# Fitting a Nanobody to a Helical Surface of a PIN Domain Protein

A hydrophobic patch bordered by charged side chains poses two problems for a binder. It must cover the nonpolar surface closely, and it must offer partners to the polar groups that lose water as the proteins meet. The site studied here, on an archaeal putative nucleic acid-binding protein containing a PIN domain, was of this kind: its helices presented valines, leucines and aromatic rings among lysine, arginine and glutamate residues.

Target sequence: MIVIDASAIAKYVLKEEHWEQVRDYLTAEPRSLDLALAEVSNAIWKHQVIYRKISSSEAKVLFKVLQKLGADVLILESFVGYLSGATEIAVKLGLDVVFIE

Starting nanobody sequence: EVQLQESGGGLVQAGGSLRLSCAASGRTDDIFSLGWFRQAPGKEREFVAEIRWDSGRTYYADSVKGRFTISRDNAKNTVYLQMNSLKPEDTAVYYCAAQTVDNPLYYYWGQGTQVTVSS

Co-folded model of the target and the binder:
């Protein structure tokens, strides 16, 4: 099982150093949280708006590439589902579940 | 489906220059990138250069920076690789490679063109 985080996905999308190794990981049915897509989207946005390294039209293309990776490549697990699963385990074991608001 | 046709390979002396061309056809409206990989005998295929189709932004392997230049002609769906200051270690089969937005991990490959640099 390969787990890939937002920073690795961003390296591939933005073609940063070691993007080739990330491509190899992406071919191996990688798992990630759906939250990672939001984090990579933020990285693309920063490159457009804050760092001004890419144009708005380039950012639009990269967002589409990210969407296709999320739909067709990554095996995404729900962040909300993780919270529900943790609550269910705690109930079965008689543990208190505390969420920070 | 994208089809790629390379041309311009050949034999050249060290220090010389060569220009490769790659013409894309078929479903070209969705091209994300066009570029070049190379494979020397007994070695893995390695990245050489790429141009992002929409922006024209270029990327190069460290081994070719300053010597190779990738450029495009959008009207002809063609990219060029200008190779200057060629070295014997540049000897390889050069493959044109394309990616599309709809399938961003998949590379469409040309058939390859041989570049041989003699010392």
């Amino acid at each position: 099982m390969i787990v890939i985080d937002a920073s690795a996905i961003a390296k591939y999308v933005l073609k940063e150093e070691h993007w080739e190794q990330v491509r190899d990981y992406l071919t191996a049915e990688p798992r990630s949280l759906d939250l990672a897509l939001a984090e990579v989207s933020n990285a693309i946005w920063k490159h457009q708006v804050i760092y001004r390294k890419i144009s708005s039209s380039e950012a639009k293309v990269l967002f589409k590439v990210l969407q296709k990776l999320g739909a067709d490549v990554l095996i995404l697990e729900s962040f909300v589902g993780y919270l529900s699963g943790a609550t269910e385990i705690a109930v079965k074991l008689g543990l208190d579940v505390v969420f920070i608001e | 489906e994208v089809q790629l046709q390379e041309s311009g390979g050949g034999l050249v002396q060290a220090g010389g220059s060569l220009r490769l061309s790659c013409a894309a056809s078929g479903r070209t409206d969705d091209i994300f990138s066009l570029g070049w990989f190379r494979q020397a005998p007994g070695k893995e295929r390695e990245f050489v250069a790429e141009i992002r189709w929409d922006s024209g932004r270029t990327y190069y392997a460290d081994s070719v920076k300053g010597r190779f230049t990738i450029s495009r002609d959008n009207a002809k769906n063609t990219v060029y690789l200008q190779m200057n200051s060629l070295k014997p270690e540049d000897t390889a089969v050069y493959y044109c490679a394309a990616q599309t937005v709809d399938n961003p991990l998949y590379y469409y490959w040309g058939q390859g063109t041989q570049v041989t640099v003699s010392s």

Every structure and every judgment of binding below came from computation, with no experimental measurement.

In the starting model, binder F32 in CDR1 lay against target V61, L62 and V65. Binder V101, P104 and L105 in CDR3 extended this nonpolar contact, while in CDR2, binder E50 and R57 formed salt bridges with target K15 and E58, respectively. A script chose the mutations, all in the binder. Each design was built from and compared with the best one so far, called the reference.

## CDR3 and the nonpolar face

Y107F made the starting nanobody a much poorer predicted binder. The tyrosine, in CDR3, had rested against target R23, and without its hydroxyl the nanobody could not be placed reliably on the target. No hydrogen bond from that hydroxyl to the target had been seen, so the contacts did not explain the loss.

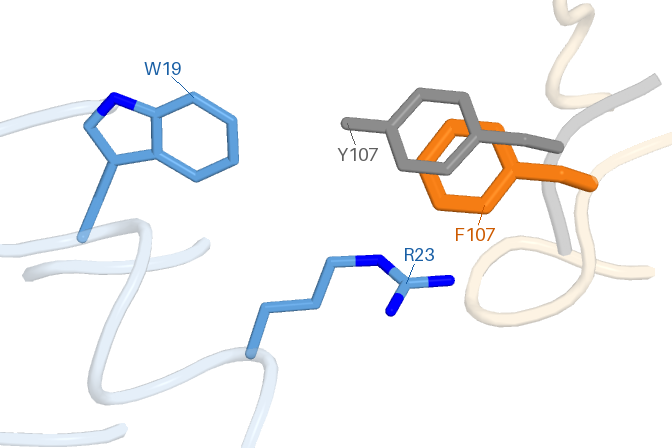
Binder Y107F near target W19 and R23, with the old side chain in gray, the new one in orange and target residues in blue. Each close-up shows one of several predicted models, with close polar atoms joined by dashes; a bond that most other predictions lack is treated as absent in the text.

L105A was predicted to strengthen binding, and this design became the reference. The CDR3 leucine had touched target Y12, L26 and V73, with its backbone hydrogen-bonded to target R23. Alanine kept only the contacts with L26 and V73, but binder framework residue F37 now reached R23. The smaller side chain may have let the surrounding surfaces settle together more comfortably.

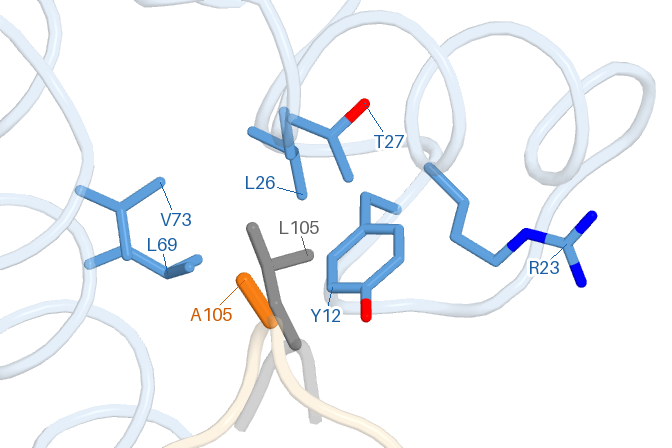
Binder L105A among target Y12, R23, L26, T27, L69 and V73.

F32Y/D54S was predicted to weaken binding greatly and was discarded. Binder F32 had covered target V61, L62 and V65, and binder D54 in CDR2 had also touched V61. The double mutant had no dependable binding mode. A tyrosine hydroxyl could be costly to bury among aliphatic side chains, but its effect could not be separated from that of the serine.

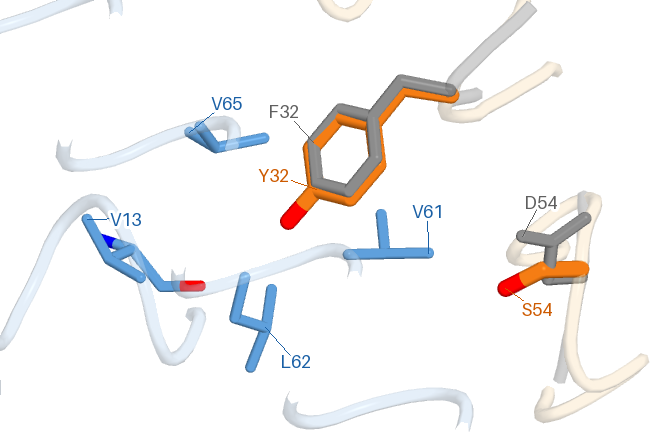
Binder F32Y/D54S with target V13, V61, L62 and V65.

P104L gave a much poorer predicted binder, so proline stayed. Its ring had sat against target V65, K68 and L69, whereas the leucine variant yielded no convincing complex. Both residues are nonpolar, but proline is compact and restricts the backbone, and either property may have helped CDR3 fit the helix.

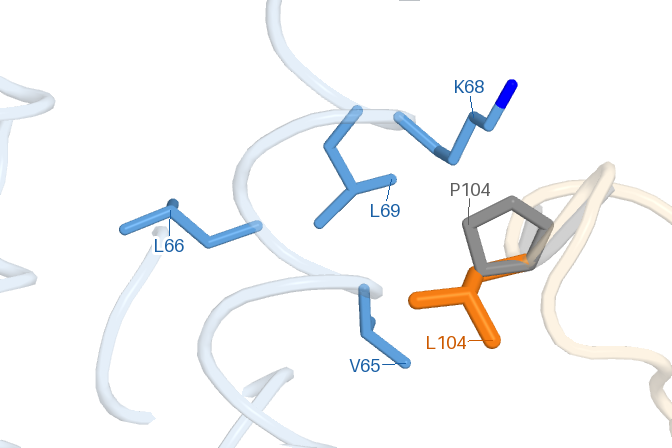
Binder P104L laid onto the earlier design's pose, beside target V65, L66, K68 and L69.

## CDR2, the charged rim and the neighboring loops

Y59W was predicted to weaken binding and was not kept. Like the tyrosine, the tryptophan lay against target K15, and it added a hydrogen bond to that residue's backbone. However, binder F47 lost contact with K15, and binder D54 with target V61. The larger ring seemed to gain its local bond at the expense of packing elsewhere.

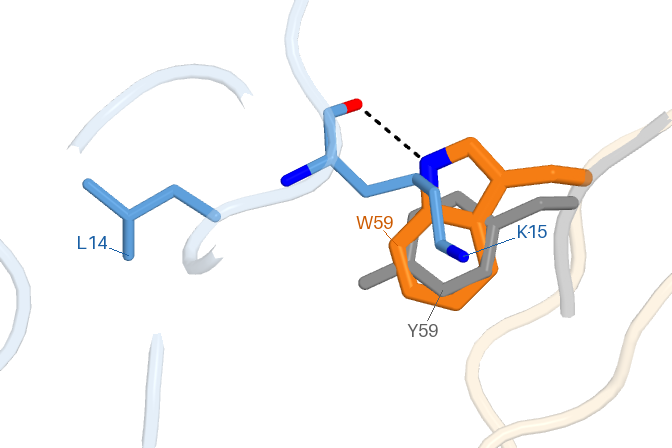
Binder Y59W next to target L14 and K15.

With R52E, the nanobody became a much poorer predicted binder. In the reference, binder R52 had hydrogen-bonded to the backbone of target V13 while lying close to the positive charge of target K15. Reversing the charge might appear helpful, yet it left the binding orientation uncertain. Glutamate cannot donate a hydrogen bond to a backbone carbonyl as arginine can, which may have outweighed any relief of repulsion.

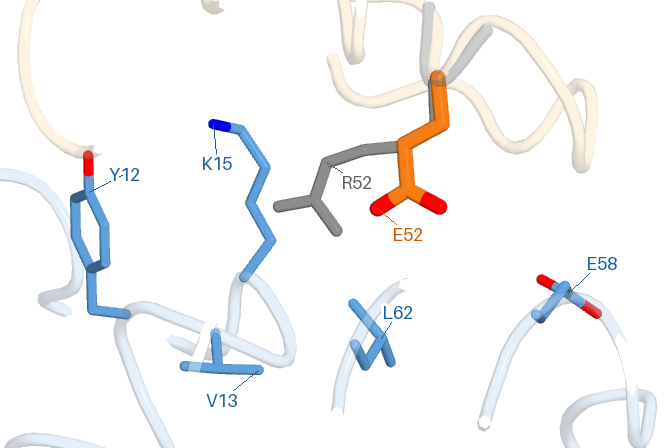
Binder R52E laid onto the earlier design's pose, with target Y12, V13, K15, E58 and L62.

R57H was predicted to weaken binding sharply. Binder R57 had both hydrogen-bonded to the backbone of target K53 and paired with target E58, and no reliable complex emerged with histidine. Being shorter and mostly uncharged at neutral pH, histidine probably could not serve both partners. The reference stood.

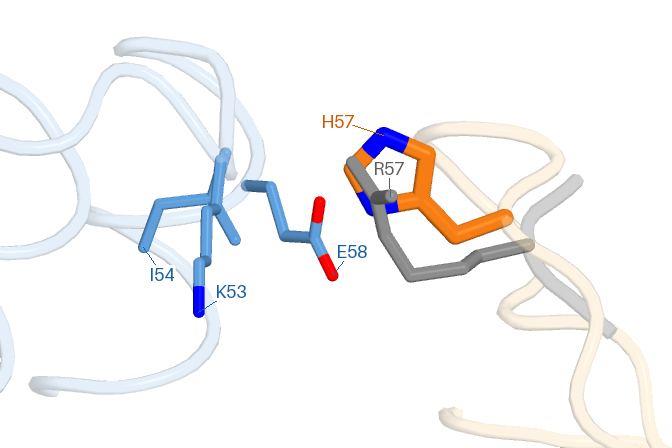
Binder R57H facing target K53, I54 and E58.

R57N/Y107F produced a poorer predicted binder and was set aside. Binder N57 hydrogen-bonded to target E58, but the salt bridge and the bond to target K53 were gone, while binder F107 touched target W19 as well as R23. Elsewhere, binder F32 parted from target L62, binder F47 from target K15, and binder D102 from its salt bridge with target K68. Losing the arginine was a plausible cause, although neither mutation was tested alone on this reference.

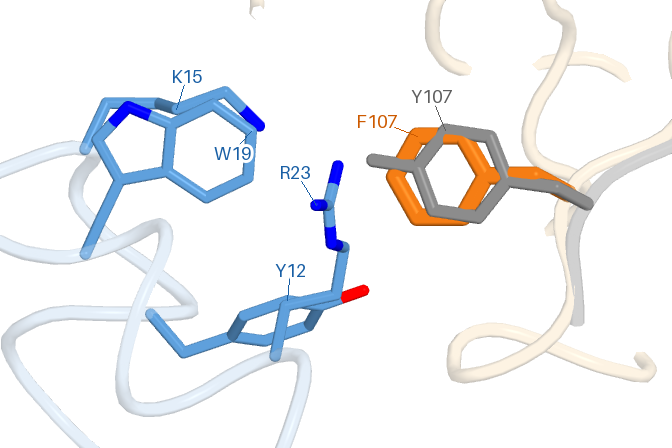
The Y107F mutation of the binder, with target Y12, K15, W19 and R23.

D30S was predicted to weaken binding greatly, and aspartate was retained. This CDR1 residue had made no persistent contact with the target, yet the serine variant could not be positioned with confidence. The contacts offered no explanation.

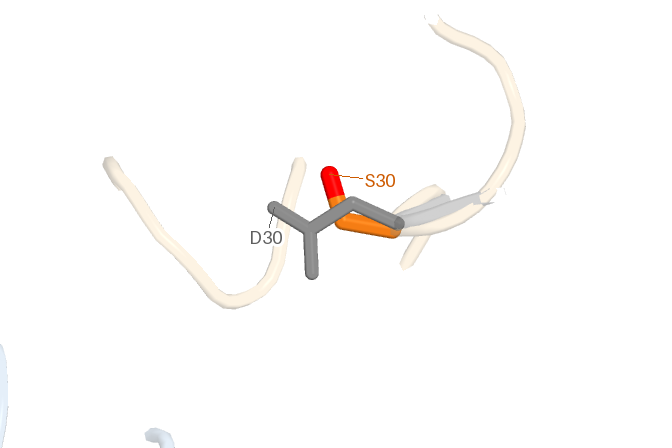
Binder D30S, with no target residue close enough to be drawn.

R52N made a much poorer predicted binder, with no well-defined complex. Asparagine removed the positive charge near target K15 and could still donate hydrogen bonds. It is far shorter than arginine, however, and may have been unable to reach the backbone of target V13.

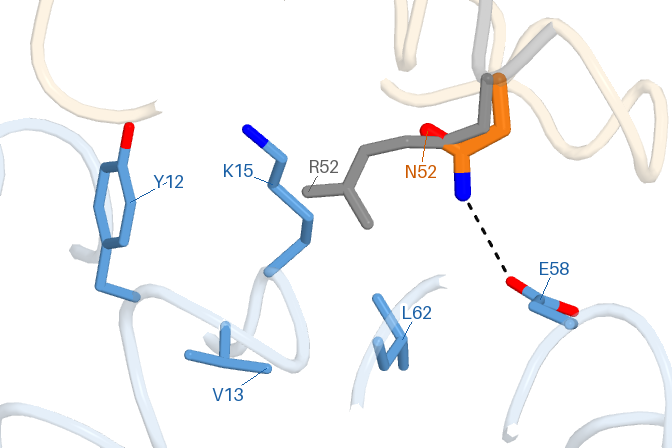
Binder R52N near target Y12, V13, K15, E58 and L62.

R52Y/D102L was predicted to weaken binding severely. It removed both the CDR2 arginine that had bonded to target V13 and the CDR3 aspartate that had paired with target K68. No trustworthy arrangement remained, and the loss could not be assigned to either mutation. Neither was carried forward.

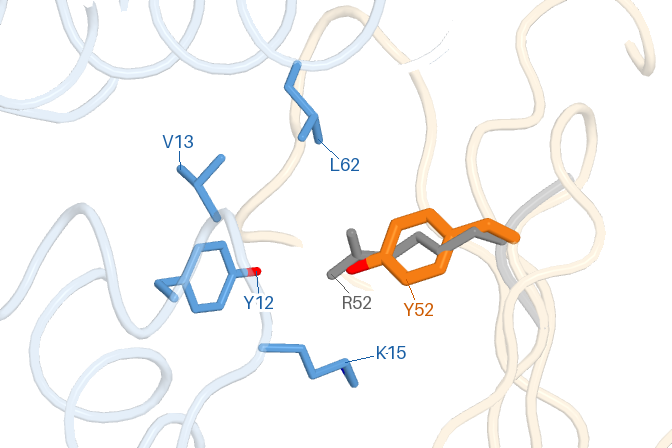
Binder R52Y laid onto the earlier design's pose, beside target Y12, V13, K15 and L62.

The R52M design was a poorer predicted binder, though by less than the earlier replacements at this position. Methionine lay along target K15 but made no bond to the V13 backbone. Binder F47 shifted from target K15 to E20, binder Q99 gained a hydrogen bond to K15, and binder D54 lost target V61. A long, flexible side chain apparently replaced some of the arginine's shape without supplying its polar interaction.

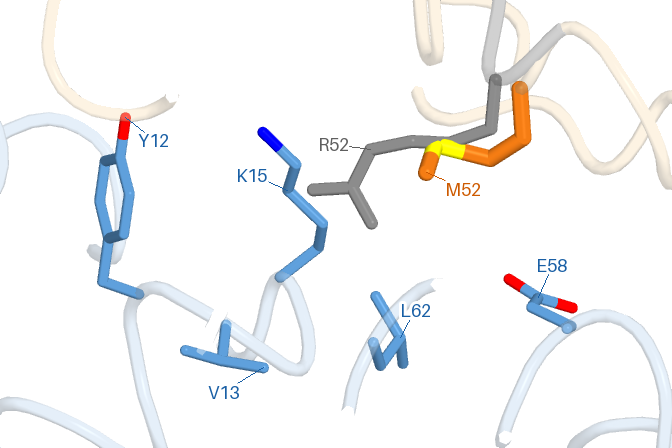
Binder R52M among target Y12, V13, K15, E58 and L62.

R52Q/S55K gave a much poorer predicted binder, leaving the reference unchanged. Binder S55 had touched and hydrogen-bonded to target E58, so a lysine there might have formed a salt bridge, but the model settled on no credible complex. Because other replacements of binder R52 had been damaging by themselves, this result said little about the lysine.

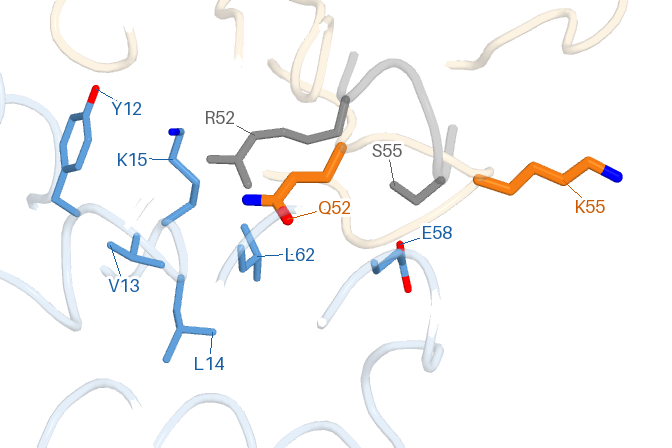
Binder R52Q/S55K with target Y12, V13, L14, K15, E58 and L62.

## The helical surface around target Y12 and V61

F32M was predicted to weaken binding greatly and was rejected. The phenylalanine had spanned target V61, L62 and V65, whereas the methionine variant had no secure placement. Hydrophobicity alone seemed insufficient here, perhaps because a flexible chain could not reproduce the broad, rigid face of the ring.

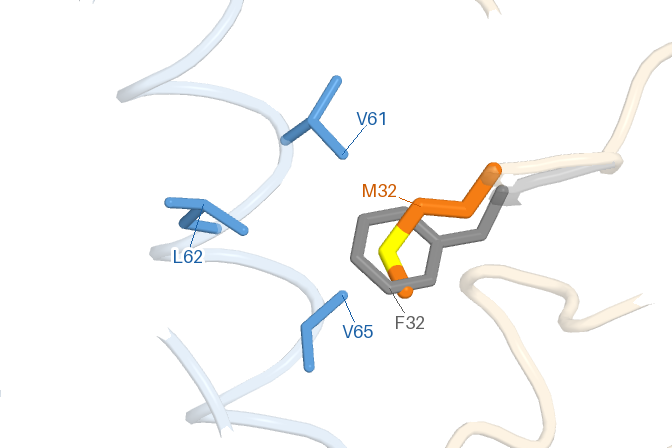
Binder F32M opposite target V61, L62 and V65.

D54E/Q99E made a much better predicted binder, and both mutations joined L105A in the reference. In CDR2, D54 had touched only target V61, whereas the longer E54 lay against target S57, E58 and V61 and hydrogen-bonded to S57. In CDR3, E99 kept the glutamine's hydrogen bond to target Y12 and also packed against that residue. Binder R52 gained a bond to the backbone of Y12, and the backbone of binder A105 bonded to Y12 as well.

These gains evidently outweighed the loss of contacts from binder F37 to target R23 and binder F47 to target K15, and of the hydrogen bond from binder S55 to target E58. Greater reach at position 54 and added negative charge near a basic part of the target could each have helped, but neither mutation was examined alone.

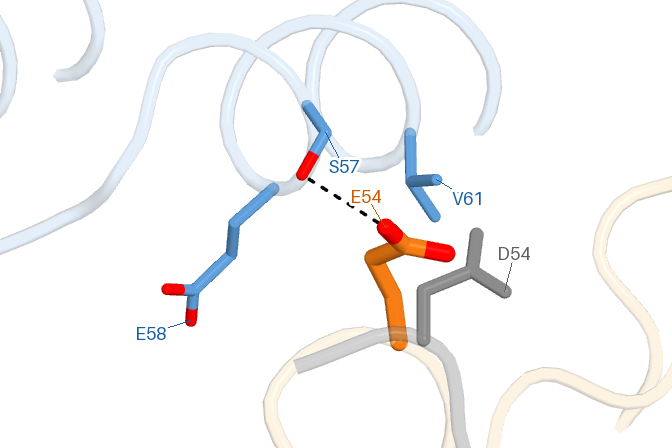
Binder D54E beside target S57, E58 and V61.

F32W was predicted to weaken binding, so phenylalanine remained. Tryptophan kept target L62 and V65 but exchanged V61 for Y12. Binder S55 regained its hydrogen bond to target E58, while binder R52 lost its bond to the Y12 backbone, binder E99 its packing against Y12, and binder E50 its packing against target K15. The bulkier ring may have crowded the network around Y12.

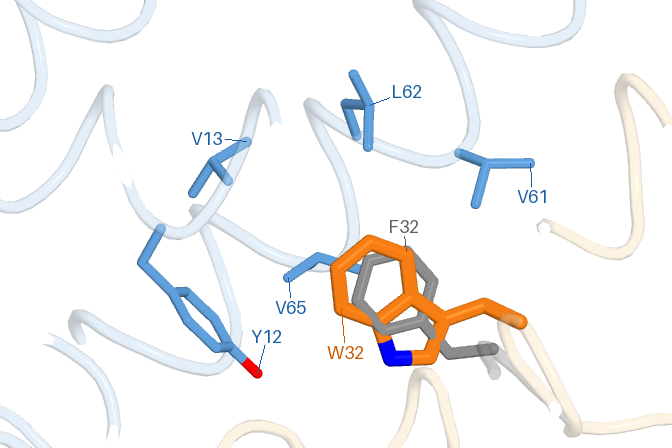
Binder F32W among target Y12, V13, V61, L62 and V65.

P104N yielded a much poorer predicted binder and was dropped. Proline had still rested on target V65, K68 and L69, and with asparagine the complex was no longer modelled reliably. A polar and a nonpolar replacement had now both fared badly, suggesting that proline's shape or backbone constraint was what mattered.

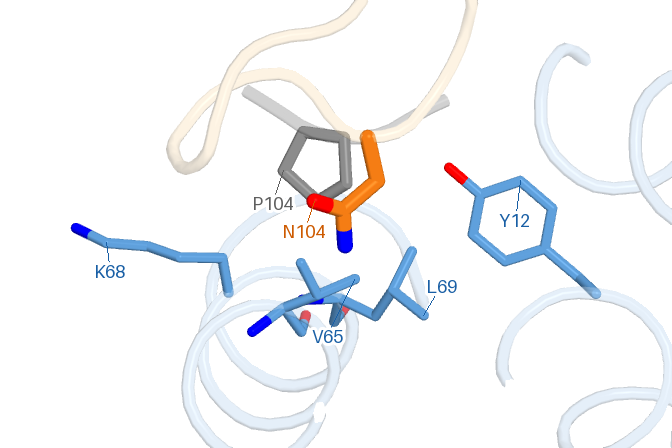
Binder P104N laid onto the earlier design's pose, near target Y12, V65, K68 and L69.

Y107F, made this time on the L105A/D54E/Q99E reference, was predicted to strengthen binding and was carried forward. Phenylalanine rested against target R23 just as tyrosine had, and the differences lay elsewhere. Binder E50 gained a salt bridge with R23 and traded its packing against target K15 for W19, while binder F32 reached target Y12. The same mutation had been very harmful in the starting nanobody, so its effect depended on its surroundings. Removing the hydroxyl may have favored the E50 salt bridge only after other mutations had adjusted the interface.

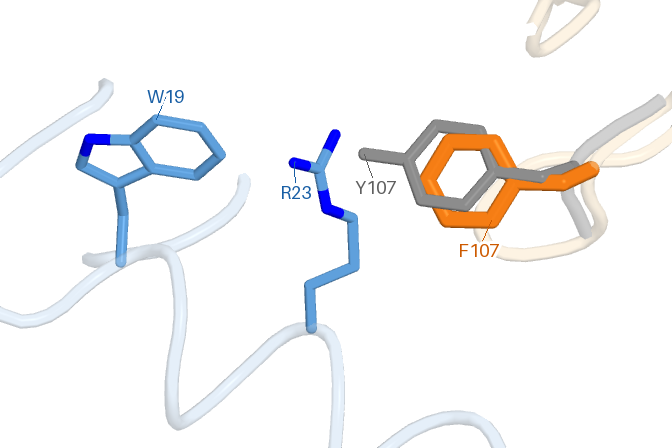
Binder Y107F alongside target W19 and R23.

S55G gave a poorer predicted binder and was not adopted. The CDR2 serine had lain against target E58, which glycine only grazed. Binder R57 added packing against target I54 and E58, but binder F32 lost target Y12 and binder E50 lost target W19. Glycine may have loosened the loop enough to disturb more distant contacts.

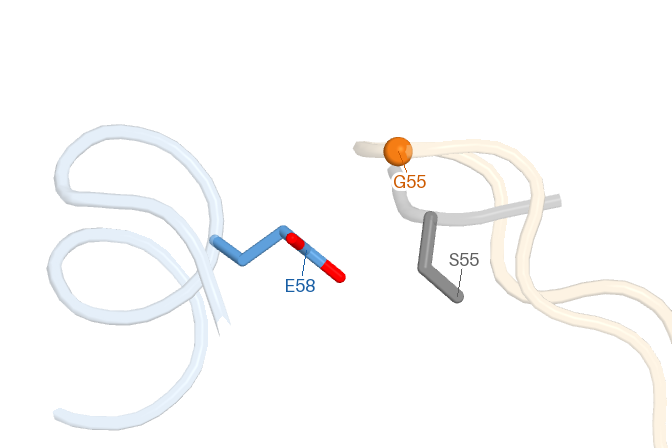
Binder S55G next to target E58.

## The assembled interface

The best design overall was D54E/Q99E/L105A/Y107F. It was a much better predicted binder than the starting nanobody, and its interface was modelled with confidence.

Final nanobody sequence: EVQLQESGGGLVQAGGSLRLSCAASGRTDDIFSLGWFRQAPGKEREFVAEIRWESGRTYYADSVKGRFTISRDNAKNTVYLQMNSLKPEDTAVYYCAAETVDNPAYFYWGQGTQVTVSS

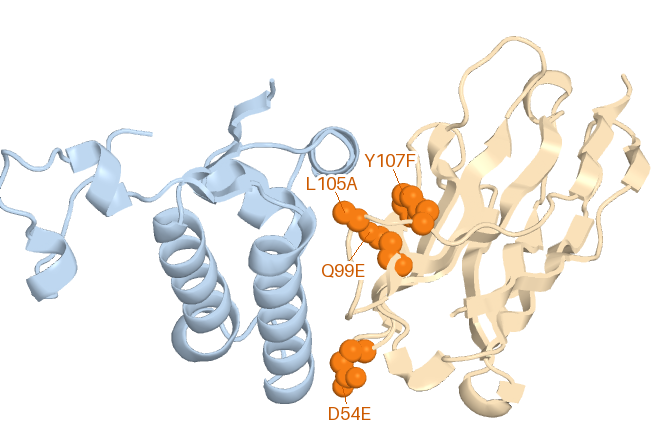
The whole final complex, with the target in pale blue, the binder in pale orange and the side chains that differ from the start as orange spheres.

On the nonpolar face, the predictions favored particular shapes over added bulk. Binder F32 covered target Y12, V61, L62 and V65, and neither methionine nor tryptophan matched it. Binder P104 fitted target V65, K68 and L69, with binder V101 alongside on target K64 and V65. Alanine was preferred to leucine at binder position 105. Phenylalanine was an improvement at 107 only in the design that already carried the other retained mutations.

Around that face, the predictions favored long polar side chains. Binder R52 bonded to the backbone of target Y12 and V13, and binder R57 engaged target E58 and the K53 backbone, with serine preferred to glycine at nearby position 55. Glutamates at binder positions 54 and 99 were favored as a pair, the first reaching target S57 and the second engaging target Y12 and, in the final model, R23. Binder E50 formed salt bridges with target K15 and R23.

The changes to avoid, by these predictions, were replacing binder R52, R57 or P104, departing from phenylalanine at 32, enlarging Y59 to tryptophan, and changing D30 to serine despite its lack of steady contacts. In the models, this target favored a binder with closely fitted nonpolar residues on its helices, carboxylates beside its basic side chains, and arginines that reached its backbone, even where a like charge lay nearby.